# Designing an antibody Fv against chemotaxis protein CheW

The target is chemotaxis protein CheW from a Deltaproteobacteria bacterium: MASPWLRFKIGDSACAIPLHAVVEVTSAGTPRLIPLVPLRVGGILNVRGEPLPVVNGGVVLSDQPSDIHRHVIVLEHEHARIGILVGHVSRIERTMPSTPADDDAAMSCAHVRWVTDGDERLGLVDPEALFQRATELLTEQRPLMGEEPCQSVF

The starting Fv, with heavy and light chains each numbered sequentially: VH: QVQLEQSGAEVKKPGSSVKVSCKASGPNSISRFLSWVRQAPGQGLEWMGRIIPQLDYTNYAQKFQGRVTFTADKSTATSYMELRSLKSEDTAVYYCARVEKGYGTVRFEVWGLGTTVTVSS VL: DIVMTQSPLSLPVIPGEPASISCRSSQSLLVSNGKNGLDWYLQKPGQSPQLLIYLASNRASGVPDRFSGSGSGTDFTLTISRVEAEDVGVYYCLQGLFDEPNTFGGGTKLEIK

Computed backbone of the complex, before any changes:
């Protein structure tokens, strides 16, 4: 059985993530500020009475904050959950394009691989790598060999 | 403490259709992810498929593809399973189950009481 | 589809004795972080199934400590350390991989001698 993908947008960037990795999609609210985490990076949402750490989708994708968030994509790893603030969640795809974008090697990284979808680029997200990146953004720690895994596409 | 309330028993003729309802109630009563499972008399459990209403996503077991339709009414927290072109071997108890998801896996944490569907001429 | 094979089909036990039920899958159920997409369910007479164990070894809420799950990959075991009369019913394993059609084992009927 082919693995379905969830299509969504971060700013103007079209993205997809394997549906099996998505715990849920919920409405974005206004995150509360965490004293040591800049609001442009992330915060905490209250989801049905439970705190959910969230990160800005633009920051996690390309270090460029996105401004408009309609949804949160909830991921889970090692009994922890994190939300990714995204613009719009659109549809489920059963088949994803595999044709690398012209500059795919320069733009791809551990948590996103860029492919061509018609005349547009599509970022195929690796869920575990994205979770790890989002966690790093919320913990104030940067690797000493601070590899920036992705170039900005904005 | 989510509860799943299913519609009552049905007796159907071969070739007809049946539509079973599953209503979620209690805390977090909005159904986000459901599976349907059936059990023929004296037999084991058989997965029929799943629905994620928030994403308009359905996935059916190959055996039922083309004969079954899952729908949901988000405003009433009620989901439906319709099975068409009924045969005698479709006689079974039909369960809905609320699905929890993590690590690319699912588990069926809450089950309805079941709806007995009898197909006989 | 992933085939799930349970043994034994019938398991008569004396109350107070241990019991063990085996489940084998035709493909590995190993997913991320070393987790396995394998659940155990109990269907007591006249009742709906209920979840006992998920991710191979995690007890569901309210499940007594005498139930435990073990195994990885393709071979899994449900163990009841001391069977009680209320444990009577049919036990099913389930592979719960999201990307697969979910399939149940054939069931193991546990009954009191």
């Amino acid at each position: 059985m082919a693995s379905p993908w969830l299509r969504f947008k971060i700013g103007d960037s079209a993205c997809a993530i394997p549906l099996h990795a998505v715990v849920e999609v919920t409405s974005a609210g206004t995150p509360r500020l965490i004293p040591l985490v800049p609001l442009r990076v992330g915060g905490i949402l209250n989801v049905r009475g439970e705190p959910l750490p969230v990160v800005n989708g633009g920051v996690v994708l390309s270090d460029q904050p996105s401004d408009i968030h309609r949804h949160v994509i909830v991921l889970e790893h090692e009994h922890a959950r994190i939300g990714i603030l995204v613009g719009h969640v659109s549809r489920i795809e059963r088949t994803m394009p595999s044709t690398p974008a012209d500059d795919d090697a320069a733009m791809s990284c551990a948590h996103v691989r860029w492919v061509t979808d018609g005349d547009e680029r599509l970022g195929l997200v690796d869920p575990e790598a994205l979770f790890q990146r989002a966690t790093e953004l919320l913990t104030e720690q940067r690797p000493l060999m601070g590899e920036e895994p992705c170039q900005s596409v904005f | 403490q989510v509860q799943l309330e299913q519609s009552g028993a049905e007796v159907k003729k071969p070739g007809s259709s049946v539509k079973v309802s599953c209503k979620a109630s209690g805390p977090n009563s909005i159904s986000r992810f459901l599976s349907w499972v059936r059990q023929a008399p004296g037999q084991g459990l058989e997965w029929m498929g799943r629905i994620i209403p928030q994403l308009d996503y359905t996935n059916y077991a190959q055996k039922f593809q083309g004969r079954v339709t899952f729908t949901a009414d988000k405003s009433t927290a009620t989901s439906y399973m319709e099975l068409r072109s009924l045969k005698s071997e479709d006689t079974a108890v039909y369960y809905c189950a609320r699905v929890e998801k993590g690590y690319g896996t699912v588990r069926f944490e809450v089950w309805g009481l079941g709806t007995t569907v009898t197909v006989s001429s | 589809d992933i085939v799930m094979t349970q043994s034994p089909l019938s398991l008569p036990v004396i109350p107070g004795e241990p019991a063990s039920i085996s489940c084998r899958s035709s493909q590995s159920l190993l997913v991320s972080n070393g987790k396995n997409g394998l659940d155990w369910y109990l269907q007591k007479p006249g009742q709906s199934p209920q979840l006992l164990i998920y991710l191979a070894s995690n007890r569901a809420s309210g499940v007594p400590d005498r139930f435990s799950g073990s195994g990885s990959g393709t071979d899994f075991t449900l163990t009841i350390s001391r069977v009680e009369a209320e444990d009577v019913g049919v036990y099913y394993c389930l592979q719960g991989l999201f990307d697969e059609p979910n399939t149940f084992g054939g069931g193991t009927k546990l009954e009191i001698k």

All structures and outcomes here are computed, not measured, and real binding may differ.

## Round 1

Heavy tyrosine 57 goes to lysine, together with light phenylalanine 98 to tryptophan. The tyrosine, in CDR-H2, rests against target Pro4, Leu19 and Ile92; the phenylalanine, in CDR-L3, lies against target Leu19 and His20.

After these substitutions, the predicted affinity is far lower, and the Fv can no longer be placed reliably. A charge on a nonpolar patch could be responsible, as could the larger ring, but this round cannot separate them. The starting design remains the current lead.

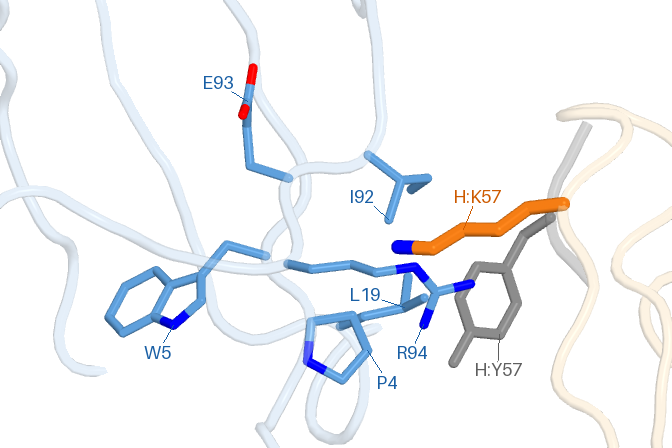
Heavy tyrosine 57 to lysine, laid onto the earlier pose near target Pro4, Leu19 and Ile92, with the old side chain gray, the new one orange and target residues blue. Throughout, dashed lines are the polar contacts of just the one model drawn; some don't hold up in repeat predictions, and the text doesn't count them.

## Round 2

Light aspartate 99, in CDR-L3, goes to glutamine. The aspartate sits against target Ser3 and His20 and hydrogen-bonds to both.

The variant's modelled grip loosens sharply, leaving no trustworthy pose. Glutamine is both neutral and a methylene longer, and my guess is that the extra length fits poorly here. The aspartate stays.

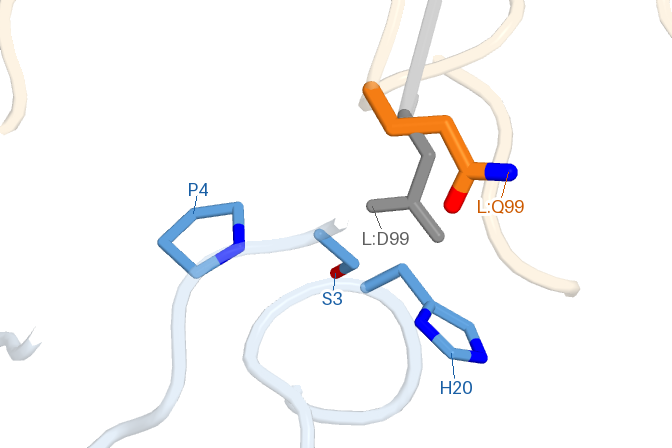
Light aspartate 99 to glutamine, with target Ser3, Pro4 and His20.

## Round 3

Heavy tyrosine 57 goes to glutamate, this time as a lone substitution, replacing the ring that covers target Pro4, Leu19 and Ile92.

Per the model, this probably impairs recognition severely, and no dependable complex emerges. Those target side chains are hydrocarbon, so a carboxylate would likely give up its water and gain little in return. We keep the tyrosine.

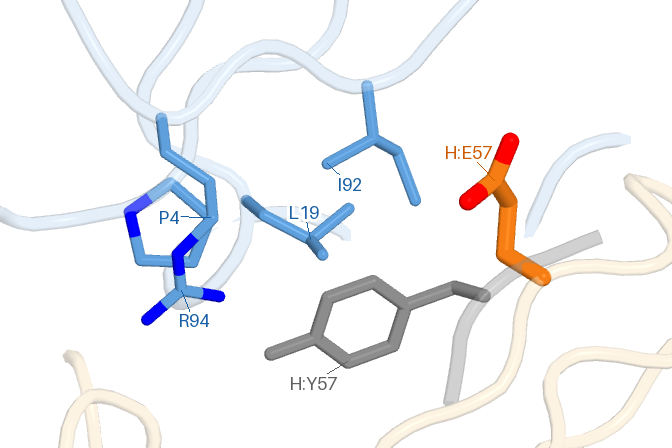
Heavy tyrosine 57 to glutamate, with target Pro4, Leu19, Ile92 and Arg94.

## Round 4

Heavy leucine 55, in CDR-H2, goes to phenylalanine. The leucine nestles against Leu6, Val25 and Ile92, all on strands of the target.

After this substitution, the predicted affinity is higher. The ring keeps the leucine's partners and also reaches target Val89, while nearby heavy Tyr57 trades its contact with target Leu19 for one with Arg94. The hydrophobic patch apparently has room for more than leucine supplies. This variant becomes the current lead.

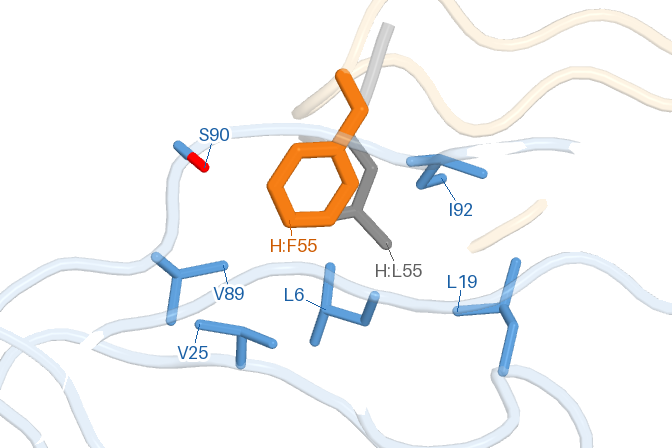
Heavy leucine 55 to phenylalanine, with target Leu6, Val25, Val89 and Ile92.

## Round 5

CDR-L1 takes a pair of substitutions: light asparagine 33 to aspartate and light lysine 35 to arginine. The asparagine hydrogen-bonds to target His77, and the lysine only grazes target His79.

The modelled grip of this variant tightens. Both new side chains lie against target Glu78 and hydrogen-bond to its backbone, and light Arg35 forms a salt bridge with target Glu76. Heavy Tyr103 also changes partners, giving up a hydrogen bond to the backbone of target His79 while gaining one to Glu128 and a contact with Ala21.

A guanidinium suits this acidic stretch, but the gain cannot be assigned to either substitution alone. Both enter the current lead.

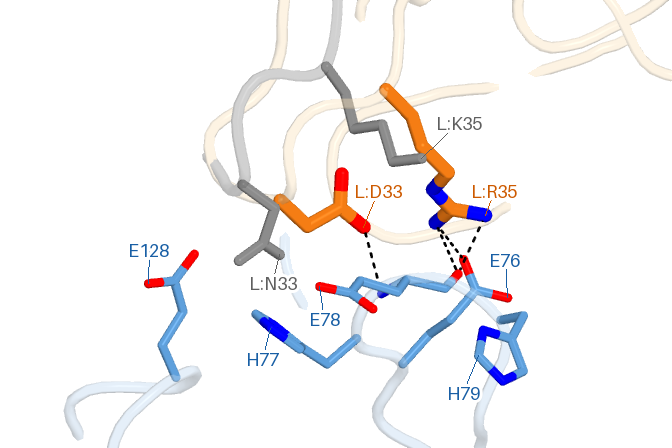
Light asparagine 33 to aspartate and light lysine 35 to arginine, with target Glu76, His77, Glu78 and His79.

## Round 6

Light serine 32, also in CDR-L1, goes to alanine. The serine hydrogen-bonds to Glu128, on a target helix.

Per the model, removing the hydroxyl probably impairs recognition. Alanine makes no lasting contact, and farther off, light Asp99 loses a main-chain hydrogen bond with target Met1. The simplest reading is that the serine's bond to the carboxylate contributes, and the serine is retained.

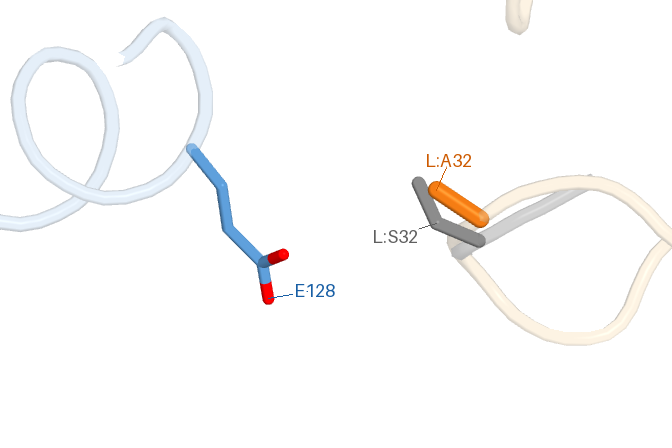
Light serine 32 to alanine, with target Glu128.

## Round 7

Light serine 32 now goes to threonine, which adds a methyl beside the hydroxyl that bonds to target Glu128.

After this substitution, the predicted affinity is much lower. Threonine finds no stable partner, heavy Tyr103 loses target Ala21 and its hydrogen bond to Glu128, and light Arg35 loses its salt bridge with target Glu76. Heavy Tyr103 and light Asp33 pick up target His77 instead.

I suspect the branched side chain cannot present its hydroxyl as serine does and displaces its neighbors, which would explain why it fares worse than alanine. The current lead is unchanged.

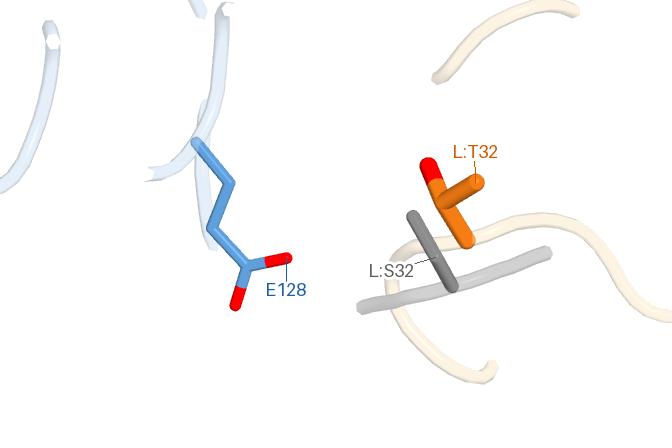
Light serine 32 to threonine, with target Glu128.

## Round 8

Light aspartate 33 goes to leucine. The aspartate contacts target Glu78 and hydrogen-bonds to its backbone.

The variant's modelled grip loosens greatly. Leucine leans on target His77 and Glu78, but its side chain cannot hydrogen-bond. Although light Phe98 gains target Pro4, heavy Lys101 loses its bond to the backbone of target His20, and heavy Tyr103 loses target Ala21 and its main-chain bond to Glu76. A polar group at light 33 seems to help seat the surrounding loops, so the aspartate stays.

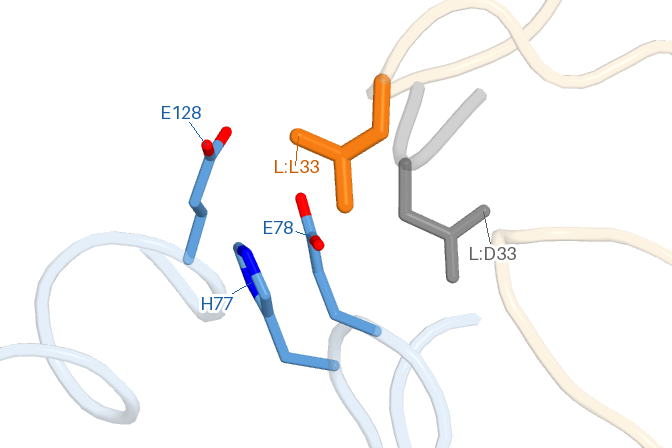
Light aspartate 33 to leucine, with target His77, Glu78 and Glu128.

## Round 9

Heavy lysine 101, in CDR-H3, goes to glutamate. The lysine lies along target His20 and Val22 and hydrogen-bonds to the backbone of Leu19, His20 and Val22, while its own main chain bonds to target Arg81.

Per the model, this probably impairs recognition drastically, and the docking becomes uncertain. The target site looks like a helix end with exposed carbonyls, which would welcome an ammonium group. Glutamate cannot donate to those oxygens and would tend to repel them. We keep the lysine.

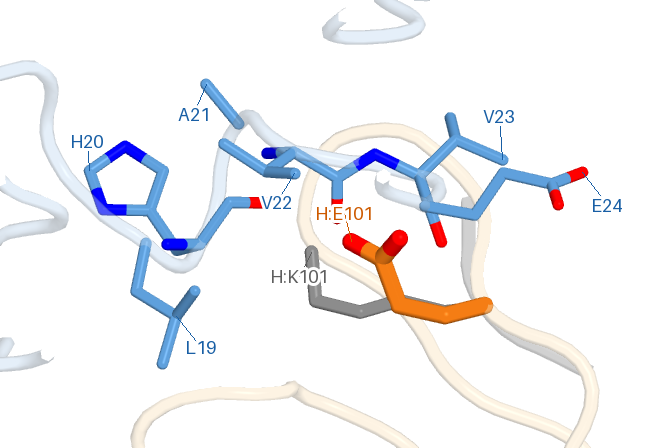
Heavy lysine 101 to glutamate, laid onto the earlier pose beside target Leu19, His20 and Val22.

## Round 10

Light aspartate 99 goes to asparagine. In the current lead, the aspartate touches and hydrogen-bonds to target Ser3 and His20, and shares a main-chain bond with Met1.

After this substitution, the predicted affinity is about the same. Asparagine keeps only a contact with target Ser3, so the contacts alone do not explain the result. Neither the charge nor those bonds appear essential. Length may be what sets glutamine apart, although that was tried on an earlier design. The aspartate is retained.

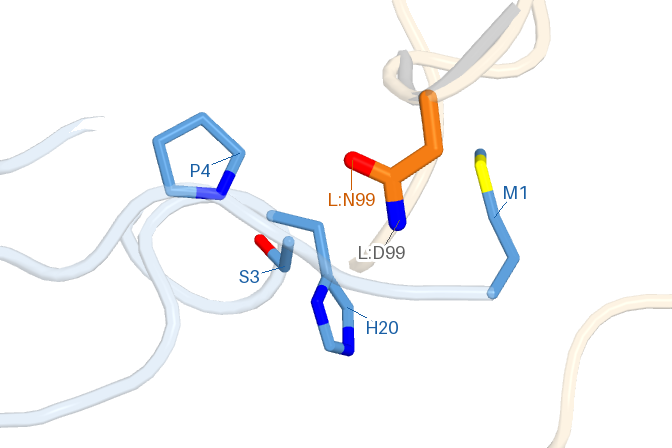
Light aspartate 99 to asparagine, with target Met1, Ser3 and His20.

## Round 11

Heavy glycine 102, in CDR-H3, goes to serine. The glycine only brushes target His20, Val23 and Glu76.

The modelled grip neither tightens nor loosens appreciably. Serine hydrogen-bonds to target Glu76, and heavy Arg32 gains a contact with target Glu24, but heavy Tyr103 loses its main-chain bond to that same Glu76. One bond seems simply to replace another, and the current lead keeps its glycine.

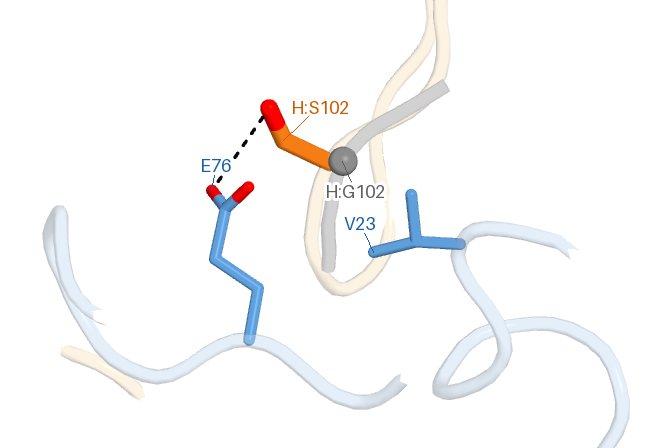
Heavy glycine 102 to serine, with target Val23 and Glu76.

## Round 12

Heavy lysine 101 goes to leucine, putting hydrocarbon in place of the amine that bonds to the backbone of target Leu19, His20 and Val22.

Per the model, this probably impairs recognition profoundly, with no credible bound arrangement. Since a neutral side chain fares poorly too, repulsion is unlikely to be the whole story for glutamate. The site appears to need a long, positively charged donor, and the lysine stays.

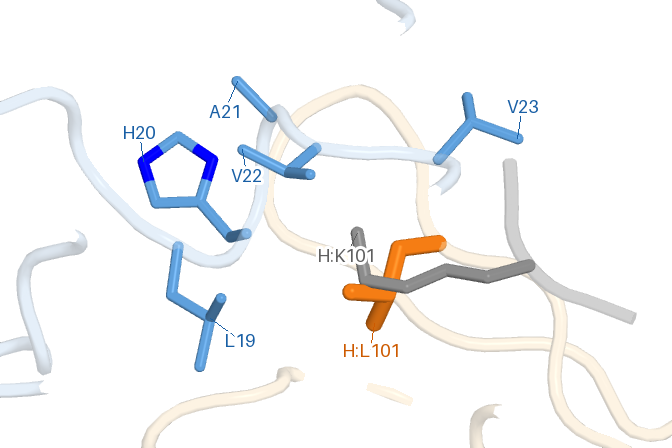
Heavy lysine 101 to leucine, with target Leu19, His20 and Val22.

## Round 13

Heavy glycine 104, in CDR-H3, goes to lysine. The glycine meets target His20 through a hydrogen bond between their main chains.

After this substitution, the predicted affinity is higher. That bond survives, the new side chain settles against target His20, and heavy Lys101 gains a contact with target Val23. Light Asp99 and Pro101 let go of target Met1, apparently at little cost. No salt bridge appears for the new lysine, so added packing is the likelier explanation. This variant becomes the current lead.

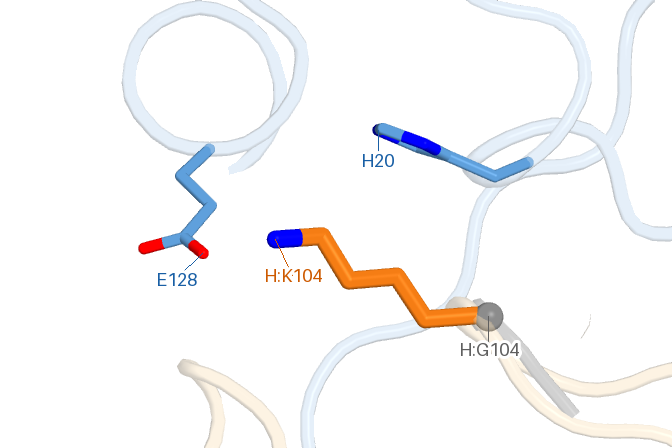
Heavy glycine 104 to lysine, with target His20 and Glu128.

## Round 14

Heavy tyrosine 103, in CDR-H3, goes to lysine. The tyrosine lies against target Ala21, Glu76 and Glu128, hydrogen-bonding to Glu128 and, through its main chain, to Glu76.

The variant's modelled grip loosens. Lysine keeps the main-chain bond, touches both glutamates and forms a salt bridge with target Glu128, but it misses Ala21. Heavy Lys101 also loses target Val23, while light Pro101 regains target Met1. A flexible ion pair probably cannot repay the loss of the ring's broad surface, so the tyrosine is kept.

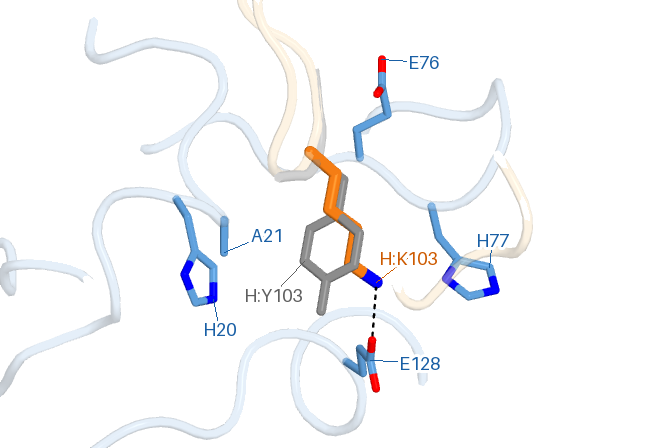
Heavy tyrosine 103 to lysine, with target Ala21, Glu76 and Glu128.

## The resulting design

The best design overall comes from round 13. It carries heavy leucine 55 to phenylalanine, heavy glycine 104 to lysine, light asparagine 33 to aspartate and light lysine 35 to arginine. It is predicted to bind far better than the starting Fv, with a confidently modelled interface.

Its sequence is: VH: QVQLEQSGAEVKKPGSSVKVSCKASGPNSISRFLSWVRQAPGQGLEWMGRIIPQFDYTNYAQKFQGRVTFTADKSTATSYMELRSLKSEDTAVYYCARVEKGYKTVRFEVWGLGTTVTVSS VL: DIVMTQSPLSLPVIPGEPASISCRSSQSLLVSDGRNGLDWYLQKPGQSPQLLIYLASNRASGVPDRFSGSGSGTDFTLTISRVEAEDVGVYYCLQGLFDEPNTFGGGTKLEIK

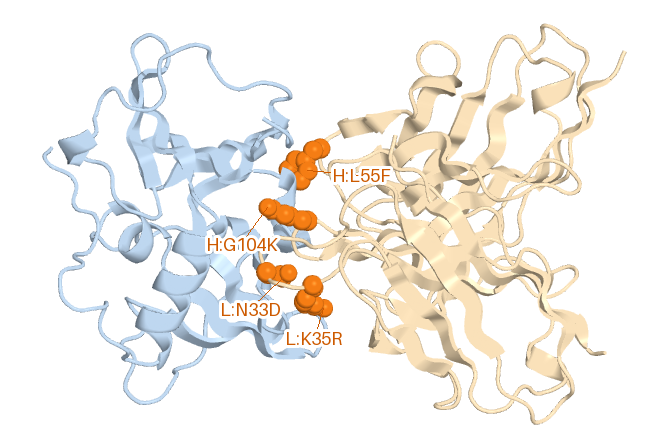
The final complex, with the target pale blue, the Fv pale orange and the side chains that differ from the start as orange spheres.

## What this target wants from a binder

The predictions favor aromatic cover for the target's hydrophobic surface: phenylalanine at heavy 55 over target Leu6, Val25, Val89 and Ile92, and tyrosine at heavy 57 over target Pro4 and Ile92.

Around target His20, they favor lysine at heavy 101 to bond with the backbone, and lysine at heavy 104 for packing. Light 99 accepts a short polar residue, either aspartate or asparagine.

At target Glu76, Glu78 and Glu128, they favor well-placed polar groups: serine at light 32, aspartate at light 33 paired with arginine at light 35, and tyrosine at heavy 103, whose ring also reaches target Ala21.

They argue against a carboxylate at heavy 57, losing the amine at heavy 101, lengthening light 99, removing or crowding the hydroxyl at light 32, and leucine at light 33. They also caution against trading the ring at heavy 103 for a salt bridge, however inviting the nearby glutamates look.